User: The target is a beta-glucosidase from Marasmiineae, and the chain may be only one domain of it. Target sequence: MFPFGFGLSYSTFEYSALKCSAISPEGNFTVTFTIKNTSNVYGREVAQIYISDDEVSLPRAQRELKGFKKVALRPGESKTAEVHLDRDALGFYDERRGEWVSEKGIFSVFVGASSEEIKLKESIELVHGLSWRGL
The binder is an 88-residue minibinder. Starting sequence: GLSSSSLVALNIDGVDMPVRLNVGPKPIDKNSPEYREFLRLARTSEEFRKLVAKEWKSFVESDDDDEKSSAKFSRLVLEAFRKVAAAQ

This is the structural model for those sequences.
């Protein structure tokens, strides 16, 4: 996965237990998952969260990085990561309106080591659309 | 106007390295020519890529909390970008 000498870990990791909270009226939600070091070497992993509003056919280019969490784990150790996301995670800029918009619907949340190495996937629902000016 | 909208992944040697564009005194706007140059140098400049990879290693190995170490990494990446861009 990574070239030697570029901050790479020689540890291996297992991801599990992805859960997403409901999205608040303000657009906030929490992504929670567990990472376990399955190797015999201490290591650090940067888990990355990508989100897409098109689950049926998901080309990698449509998954946008929205968050991440670094964890340090001894051999055999597990930790639960909790990443807080806000309305910007589901939003896009609507040039005609001059504002940011999130549209109601189903989004896919992906967690992995990179966009090429997805480990977990879940769906979340935005029940009411939002708009805002970006500040 | 914050976290997710100002985050970009630089892929260097197969590693996605999250960079926050809104840190430090001179943030980068994703709708600007500066952002396009930032991405271009990340693809094409061996000097920039080496500087980013060095700072990434420091970030990964840091014991600081995640937010603090991410902000430091991102600030140093933006500084490296501007240094390399000025030398073009």
């Amino acid at each position: 996965m990574f070239p030697f000498g570029f901050g790479l870990s020689y540890s291996t990791f297992e991801y599990s237990a992805l859960k997403c909270s409901a999205i608040s009226p303000e657009g906030n939600f929490t992504v929670t998952f567990t990472i376990k070091n399955t190797s015999n070497v201490y290591g650090r992993e940067v888990a990355q969260i990508y989100i897409s509003d098109d689950e049926v056919s998901l080309p990698r280019a449509q998954r946008e990085l929205k968050g991440f969490k670094k964890v340090a784990l001894r051999p055999g150790e597990s930790k639960t990561a909790e990443v807080h996301l806000d309305r910007d995670a589901l939003g896009f800029y609507d040039e005609r309106r001059g504002e940011w918009v999130s549209e109601k619907g189903i989004f896919s949340v992906f967690v992995g080591a990179s966009s090429e190495e997805i480990k977990l996937k879940e769906s979340i629902e935005l029940v009411h659309g939002l708009s805002w000016r970006g500040l | 106007g914050l976290s997710s909208s100002s985050l970009v992944a630089l892929n260097i040697d197969g590693v996605d390295m999250p960079v926050r564009l809104n840190v430090g005194p001179k943030p980068i706007d994703k709708n600007s020519p500066e952002y396009r140059e930032f991405l271009r140098l990340a693809r094409t400049s061996e000097e920039f890529r080496k500087l980013v990879a060095k700072e990434w290693k420091s970030f990964v190995e840091s014991d600081d909390d995640d937010e603090k170490s991410s902000a430091k990494f991102s600030r140093l990446v933006l500084e490296a970008f501007r240094k390399v861009a000025a030398a073009q």
Which part of the target does it cover?

Model: It covers a mostly stranded surface with loops at its edge. Target residues F6, V46, L65 and F68 offer hydrophobic contacts; R44, K66, K69 and K70 bring positive charge; Y50 and S115 offer polar groups; and D88 adds a negative one. The binder meets this surface with its N-terminal loop, strands 1 and 2, and helices 2 and 3. The structures are computed, and each outcome reflects a predicted interface score, not a measured affinity. Whether any of these designs really binds is unknown.

User: The starting design is the first template. Trial 1 makes L7→R/D16→G/D63→W, in strand 1, strand 2 and the loop after helix 2. What do the old residues do?

Model: In the template, L7 rests against the target's L65, K66 and F68. D16 hydrogen-bonds through its side chain to Y50 and S115, and through its backbone to Q48. D63 forms a salt bridge with R44. The triple edit scores far below the template, which stays in place. The modelled complex is too uncertain for its new contacts to be read. A likely factor is polarity: glycine has no side chain to replace the aspartate's hydrogen bonds. The trial cannot divide the blame among the three edits.

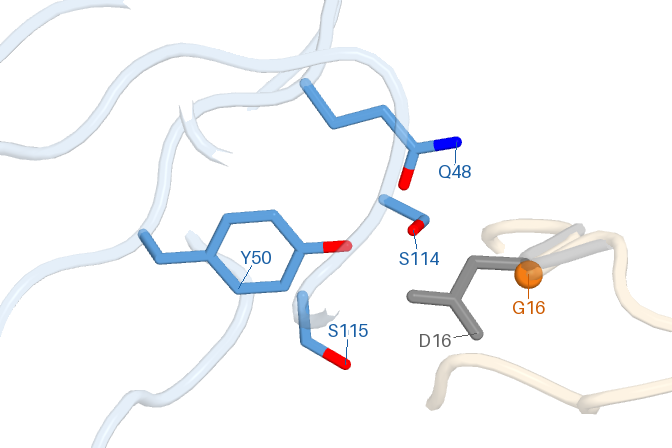
Close-up of D16→G laid onto the starting design's pose, with the old side chain gray, the new one orange and the target's Q48, Y50, S114 and S115 blue. Each close-up shows one of several predicted models, with close polar atoms joined by dashes; only those that persist from model to model count as bonds in the text.

User: Trial 2 makes P18→D/D64→Q, in strand 2 and the loop before helix 3. What is at stake?

Model: P18 lies against the target's Q48, L65 and F68, while D64 only grazes K70. This pair is predicted to weaken binding, so the template is unchanged. The binder settles in a different pose, where D18 has no lasting contact and Q64 lightly touches R44 and K70. A charged aspartate is probably a poor substitute for proline beside L65 and F68, though D64→Q changes at the same time.

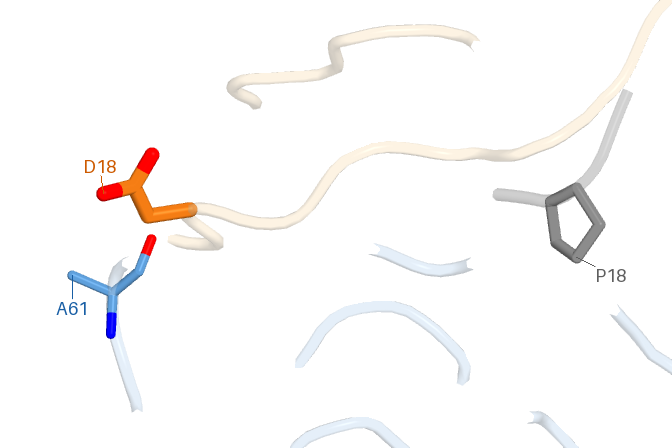
Close-up of P18→D, with the old binder laid onto the new pose and the target's A61 drawn.

User: Trial 3 makes D13→N/R20→H/D66→Y. These sit in the loop between the first two strands, in strand 2 and in helix 3. What do they touch beforehand?

Model: D13 lightly touches F6, R20 lies along F68, and D66 contacts K70, with a side-chain hydrogen bond to its backbone. The trio scores below the template and is not carried forward. H20 still meets F68. Y66 now reaches F68, K69 and K70 and bonds to the backbone of F68, but V60 loses its contact with R44. One plausible cost is charge, since tyrosine lacks the aspartate's negative charge near two lysines. The three edits are not separated here.

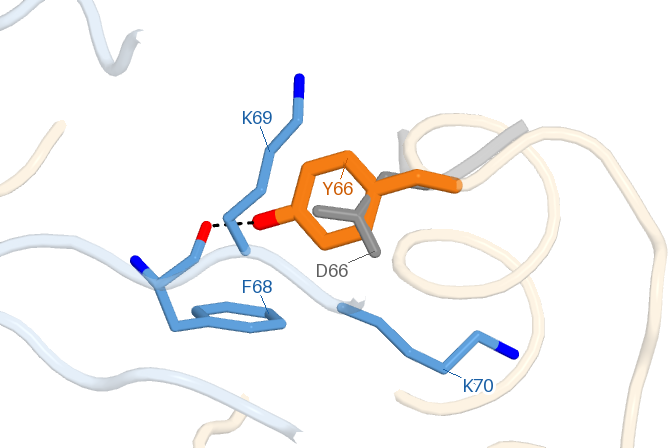
Close-up of D66→Y beside the target's F68, K69 and K70.

User: Trial 4 makes A87→S, near the C-terminal end of the binder. Does A87 meet the target?

Model: It has no lasting contact with it. The edit scores level with the template, which is kept. S87 makes no contact either, so a small polar change away from the interface probably has little to act on.

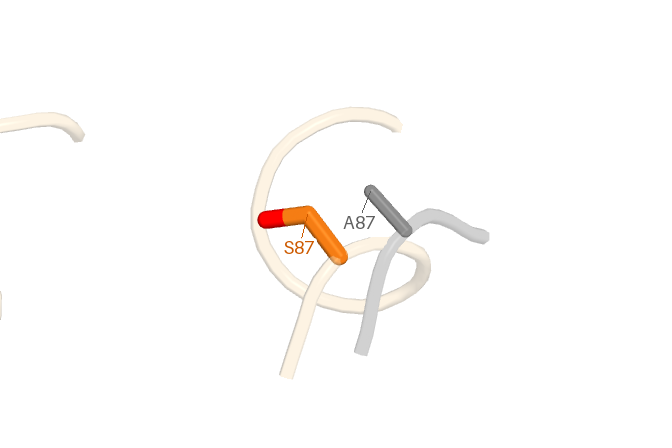
Close-up of A87→S, with no target residue close enough to be drawn.

User: Trial 5 makes L2→G, in the N-terminal loop. Is that leucine part of the interface?

Model: No, L2 makes no steady contact with the target. The predictions show no real change, and the template stands. G2 is equally free of contacts, so the leucine's bulk seems not to matter to this interface.

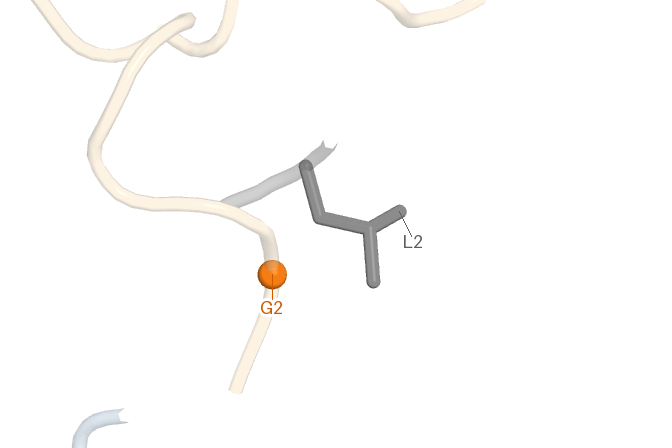
Close-up of L2→G, with the old binder laid onto the new pose and no target residue close enough to be drawn.

User: Trial 6 makes D13→N alone. What does removing that charge do?

Model: D13 has only a light contact with F6. The single edit scores about the same as the template, so nothing is carried forward. N13 loses even that slight touch, which suggests that the aspartate's charge contributes little here. It also makes D13→N an unlikely main cause of the drop in trial 3, leaving R20→H and D66→Y as the stronger suspects.

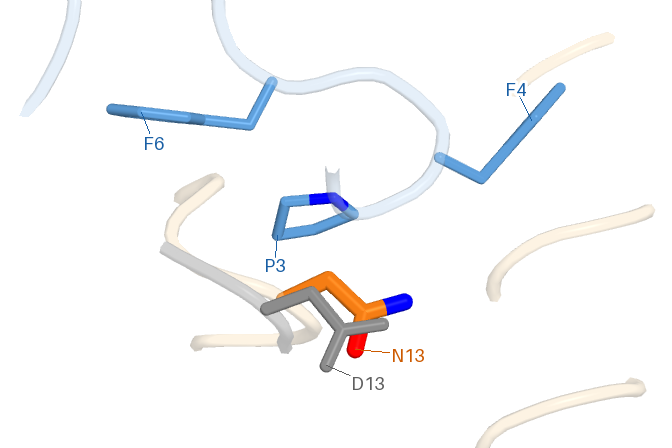
Close-up of D13→N near the target's P3, F4 and F6.

User: Trial 7 makes D13→Y/D16→N, putting an aromatic ring in the loop and an amide in strand 2. What could change?

Model: D13 grazes F6, while D16 holds Y50 and S115 by side-chain hydrogen bonds and Q48 through its backbone. The pair scores level with the template, which remains. Y13 gains contact with the target's F2 and F6, M17 also reaches F6, and A53 reaches F2. N16 keeps the bonds to Q48 and Y50 but loses those to S115. Asparagine is still polar, which may be why the swap is tolerated, although gains around Y13 could be hiding a cost.

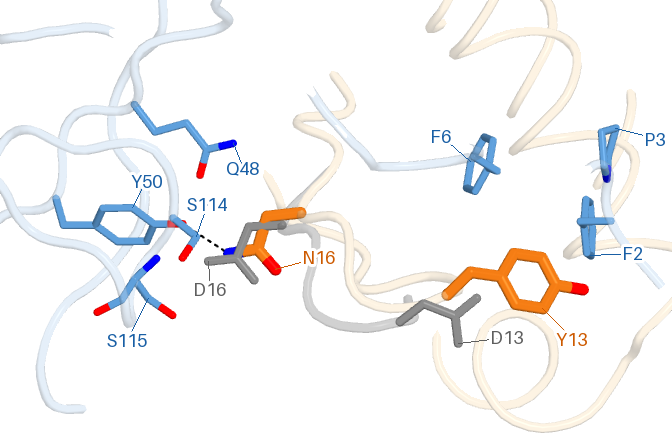
Close-up of D13→Y/D16→N near the target's F2, F6, Q48, Y50, S114 and S115.

User: Trial 8 makes D16→L, a single edit to a hydrophobic residue. What happens to those bonds?

Model: D16's side chain bonds to Y50 and S115 in the template. D16→L is predicted to weaken binding, and the template is retained. L16 keeps the backbone bond to Q48 and lies against S114 and S115, but the side-chain bonds are gone. New bonds from S5 to D88 and from S69 to K70 do not make up the difference. The likely reason is that leucine's side chain cannot hydrogen-bond to these polar neighbours.

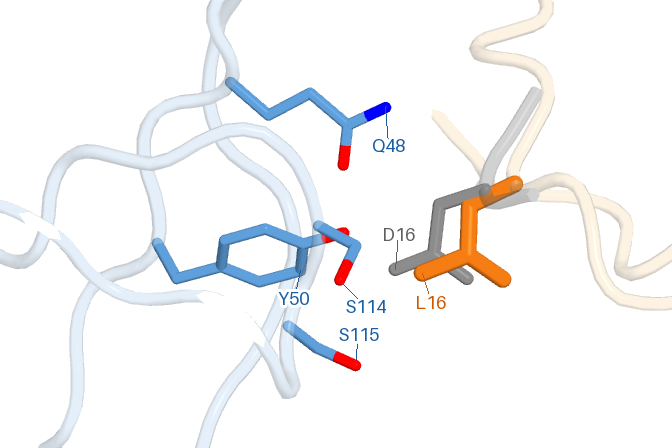
Close-up of D16→L beside the target's Q48, Y50, S114 and S115.

User: Trial 9 makes P27→S, in a loop beyond strand 2. Does the proline touch anything on the target?

Model: Nothing steadily. The edit leaves the score essentially where it was, so the template does not change. S27 has no target contact either, and the swap seems not to disturb the interface.

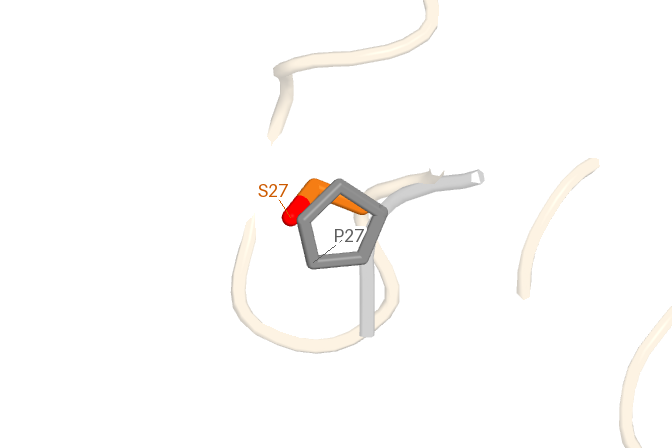
Close-up of P27→S, with no target residue close enough to be drawn.

User: Trial 10 makes P18→Q, a single edit to a polar, uncharged side chain. How does it compare?

Model: P18 touches Q48, L65 and F68. The glutamine version scores below the template and is left behind. The pose changes: Q18 pairs backbone to backbone with L65, lies against K66, and makes a side-chain hydrogen bond to the backbone of D88. Even with these new bonds the prediction is worse, perhaps because a polar side chain suits the hydrophobic neighbours L65 and F68 less well than proline.

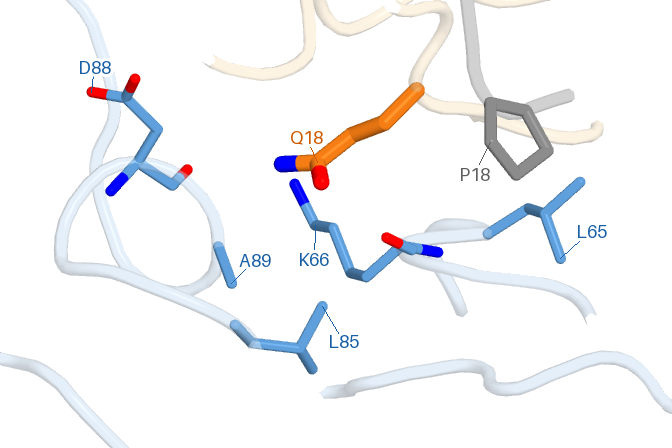
Close-up of P18→Q, with the old binder laid onto the new pose and the target's L65, K66, L85, D88 and A89 drawn.

User: Trial 11 makes E61→A, at the end of helix 2. Glutamate is acidic and R44 is basic, so does the side chain matter?

Model: The recorded contact is a hydrogen bond from E61's backbone to R44, not one from its side chain. E61→A scores above the template and becomes the new template. A61 touches R44 only lightly in this model. The contacts do not explain the gain; they show only that the glutamate side chain had no listed role to lose.

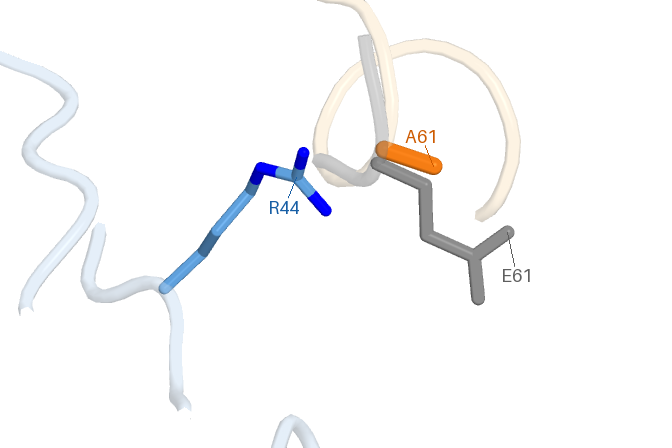
Close-up of E61→A beside the target's R44.

User: From that template, trial 12 makes L7→R/D16→K, placing two positive charges in the strands. What do they replace?

Model: They replace L7's contacts with L65, K66 and F68, and D16's bonds to Q48, Y50 and S115. The pair scores far below the template, which is kept. The binder adopts another pose, and neither new residue holds a steady target contact. Like charges may be part of the problem, since R7 would sit where L7 met K66. The trial does not show which edit costs more.

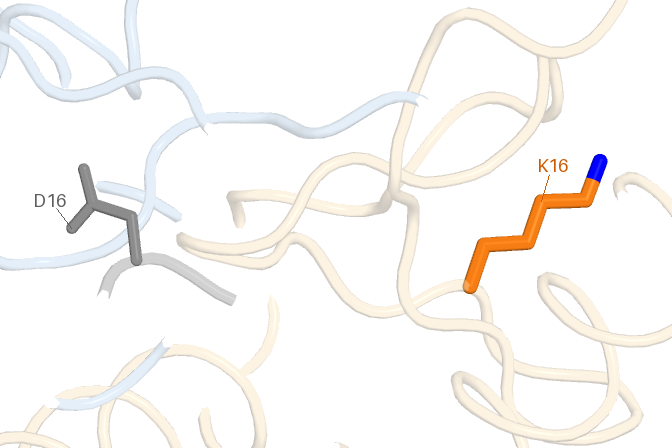
Close-up of L7→R/D16→K at position 16, with the old binder laid onto the new pose and no target residue close enough to be drawn.

User: Trial 13 makes K57→V/A71→L, in helices 2 and 3. Are these residues at the interface?

Model: Neither K57 nor A71 has a steady target contact. Together the edits are predicted to strengthen binding, and both are carried into the new template. V57 now rests against F6, L71 still touches nothing on the target, and D66 adds a contact with K69. Hydrophobic valine plausibly suits aromatic F6 better than charged lysine does, but A71→L may contribute too.

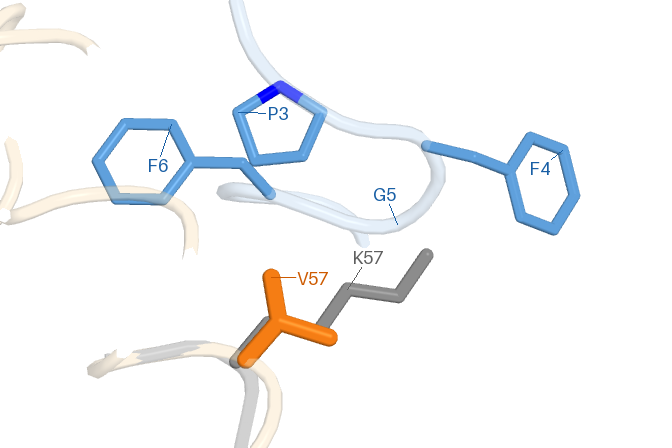
Close-up of K57→V near the target's P3, F4, G5 and F6.

User: Trial 14 makes L7→F/A9→I/D66→Y, enlarging two strand 1 residues and changing helix 3. What do they start with?

Model: L7 contacts L65, K66 and G67, and A9 contacts L65. D66 has a salt bridge with K69 and a side-chain hydrogen bond to the backbone of K70. The trio scores far below the template, so all three edits are dropped. No dependable contacts can be read from the model. Losing the salt bridge is one likely cost, as tyrosine lacks aspartate's charge, but the added bulk in strand 1 could matter as much.

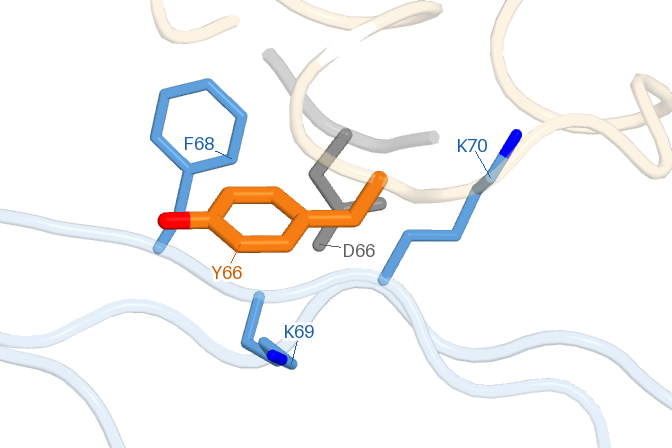
Close-up of D66→Y beside the target's F68, K69 and K70.

User: Trial 15 makes P18→L/W56→F, in strand 2 and helix 2. Both positions stay hydrophobic, so is that enough?

Model: P18 lies on L65 and F68, and W56 on F6 and V46. The pair is predicted to weaken binding by a large margin, and the template holds. In a changed pose, L18 pairs with L65 through the backbone and touches K66, while F56 moves to Q48, L65 and F68. Hydrophobicity alone evidently does not preserve the arrangement. Phenylalanine is smaller than tryptophan, which may contribute, but the two edits cannot be told apart.

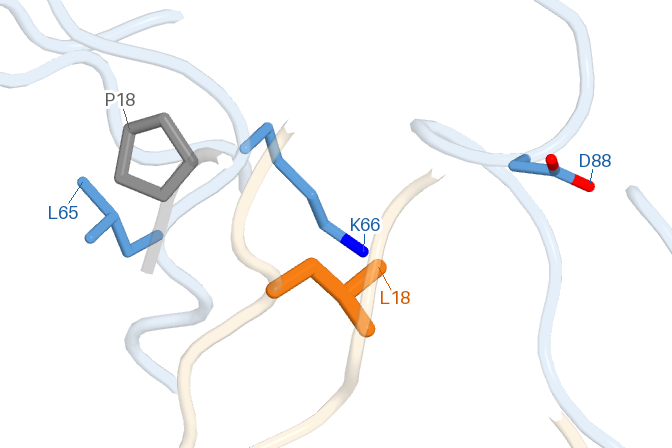
Close-up of P18→L, with the old binder laid onto the new pose and the target's L65, K66 and D88 drawn.

User: Trial 16 makes S3→E/V57→Y, in the N-terminal loop and helix 2. What are the present contacts?

Model: S3 hydrogen-bonds to D88, and V57 rests against F6. This pair scores far below the template and is not kept. The pose shifts, neither new residue holds a steady contact, and nearby contacts from S4, S5 and A9 are lost. A negative glutamate is likely to be unwelcome near negative D88, though the bulkier Y57 may share the blame.

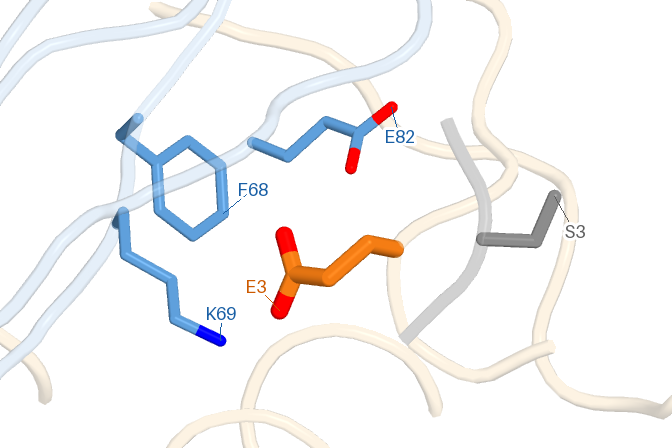
Close-up of S3→E, with the old binder laid onto the new pose and the target's F68, K69 and E82 drawn.

User: Trial 17 makes P27→S/S70→L/A87→S. Which of these faces the target?

Model: Only S70, in helix 3, which lies against F68. The trio scores above the template, and all three edits enter the new one. L70 keeps the contact with F68, S27 and S87 still touch nothing, and L7 loses its contact with G67. Leucine offers F68 a larger hydrophobic partner than serine. Because P27→S and A87→S each made little difference alone on the starting design, S70→L is the likeliest source of the gain, though it is not tested by itself.

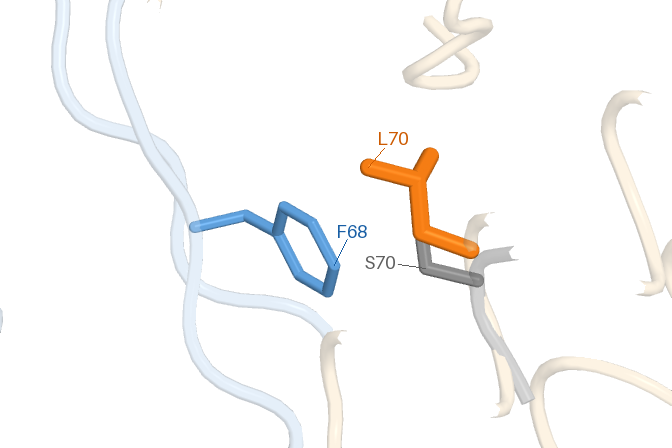
Close-up of S70→L beside the target's F68.

User: Trial 18 makes S62→D, in the loop after helix 2. Could an acid help near K70?

Model: S62 meets K70 through a backbone hydrogen bond. The edit matches the template's score, so the template is unchanged. D62 keeps the same backbone bond, and no new side-chain contact with K70 appears, which may be why the added charge brings no predicted benefit.

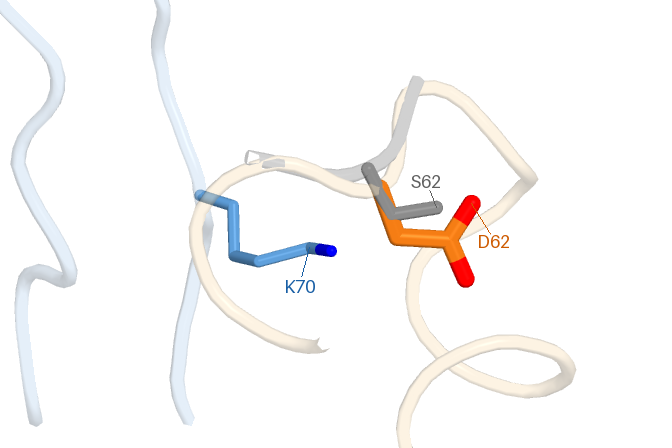
Close-up of S62→D beside the target's K70.

User: Trial 19 makes S4→I/A9→W/D64→K, across the N-terminal loop, strand 1 and the loop before helix 3. What do these positions contribute?

Model: S4 makes a side-chain hydrogen bond to the backbone of K66 and also touches D88. A9 fits against Y50 and L65, and D64 grazes K70. The trio scores far below the template, which stays as it is. Its modelled contacts are too uncertain to interpret. Isoleucine's side chain cannot replace serine's hydrogen bond, which is one probable loss, but the large tryptophan and the reversed charge at 64 are confounded with it.

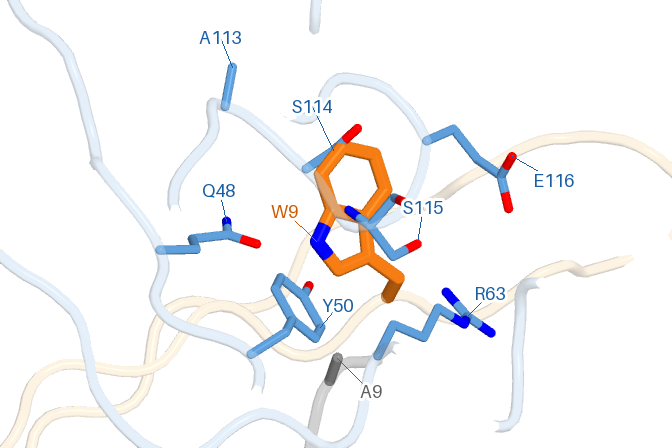
Close-up of A9→W laid onto the earlier design's pose, near the target's Q48, Y50, R63, A113, S114, S115 and E116.

User: Which design is best overall, and what does it carry?

Model: The best is the template from trial 17, with E61→A, K57→V/A71→L and P27→S/S70→L/A87→S. It scores far above the starting design, and its modelled interface is confident. Final sequence: GLSSSSLVALNIDGVDMPVRLNVGPKSIDKNSPEYREFLRLARTSEEFRKLVAKEWVSFVASDDDDEKSLLKFSRLVLEAFRKVAASQ

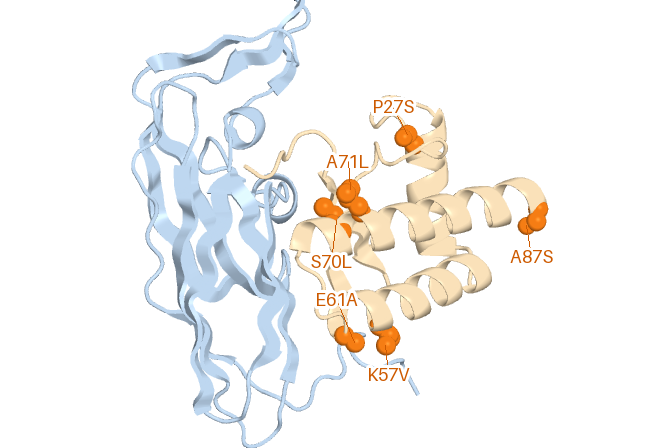
The whole final complex, with the target pale blue, the binder pale orange and the side chains that differ from the start shown as orange spheres.

User: What does this target want from a binder?

Model: The predictions favor a polar side chain at 16 that can hydrogen-bond to Y50. Aspartate also reaches S115; asparagine is tolerated alongside D13→Y, while leucine alone weakens the prediction. They favor keeping P18, since every replacement tried there scores lower, though only glutamine is tested alone.

Around the target's hydrophobic residues, the final design uses L7 at L65, W56 at V46, V57 at F6 and L70 at F68. The gains that came with V57 and L70 support modest hydrophobic side chains there, with some doubt because other edits came along. Arginine or phenylalanine at 7, and isoleucine or tryptophan at 9, appear only in groups that score far lower, so charge at 7 and extra bulk in strand 1 are best treated as risks.

Near the basic residues, acids look useful: D63 pairs with R44, and D66 with K69. Both trials with D66→Y score lower, though never with that edit alone. An acid is not helpful everywhere, however: E61→A improves the score, and S62→D changes nothing. In the N-terminal loop, small polar S3 and S4 suit D88 and the backbone of K66, and glutamate near D88 is a likely thing to avoid.

Positions 2, 27 and 87 make no target contact, and the single edits tried there barely matter. The predictions favor spending changes where a side chain can meet the target, while protecting the contacts that hold the pose.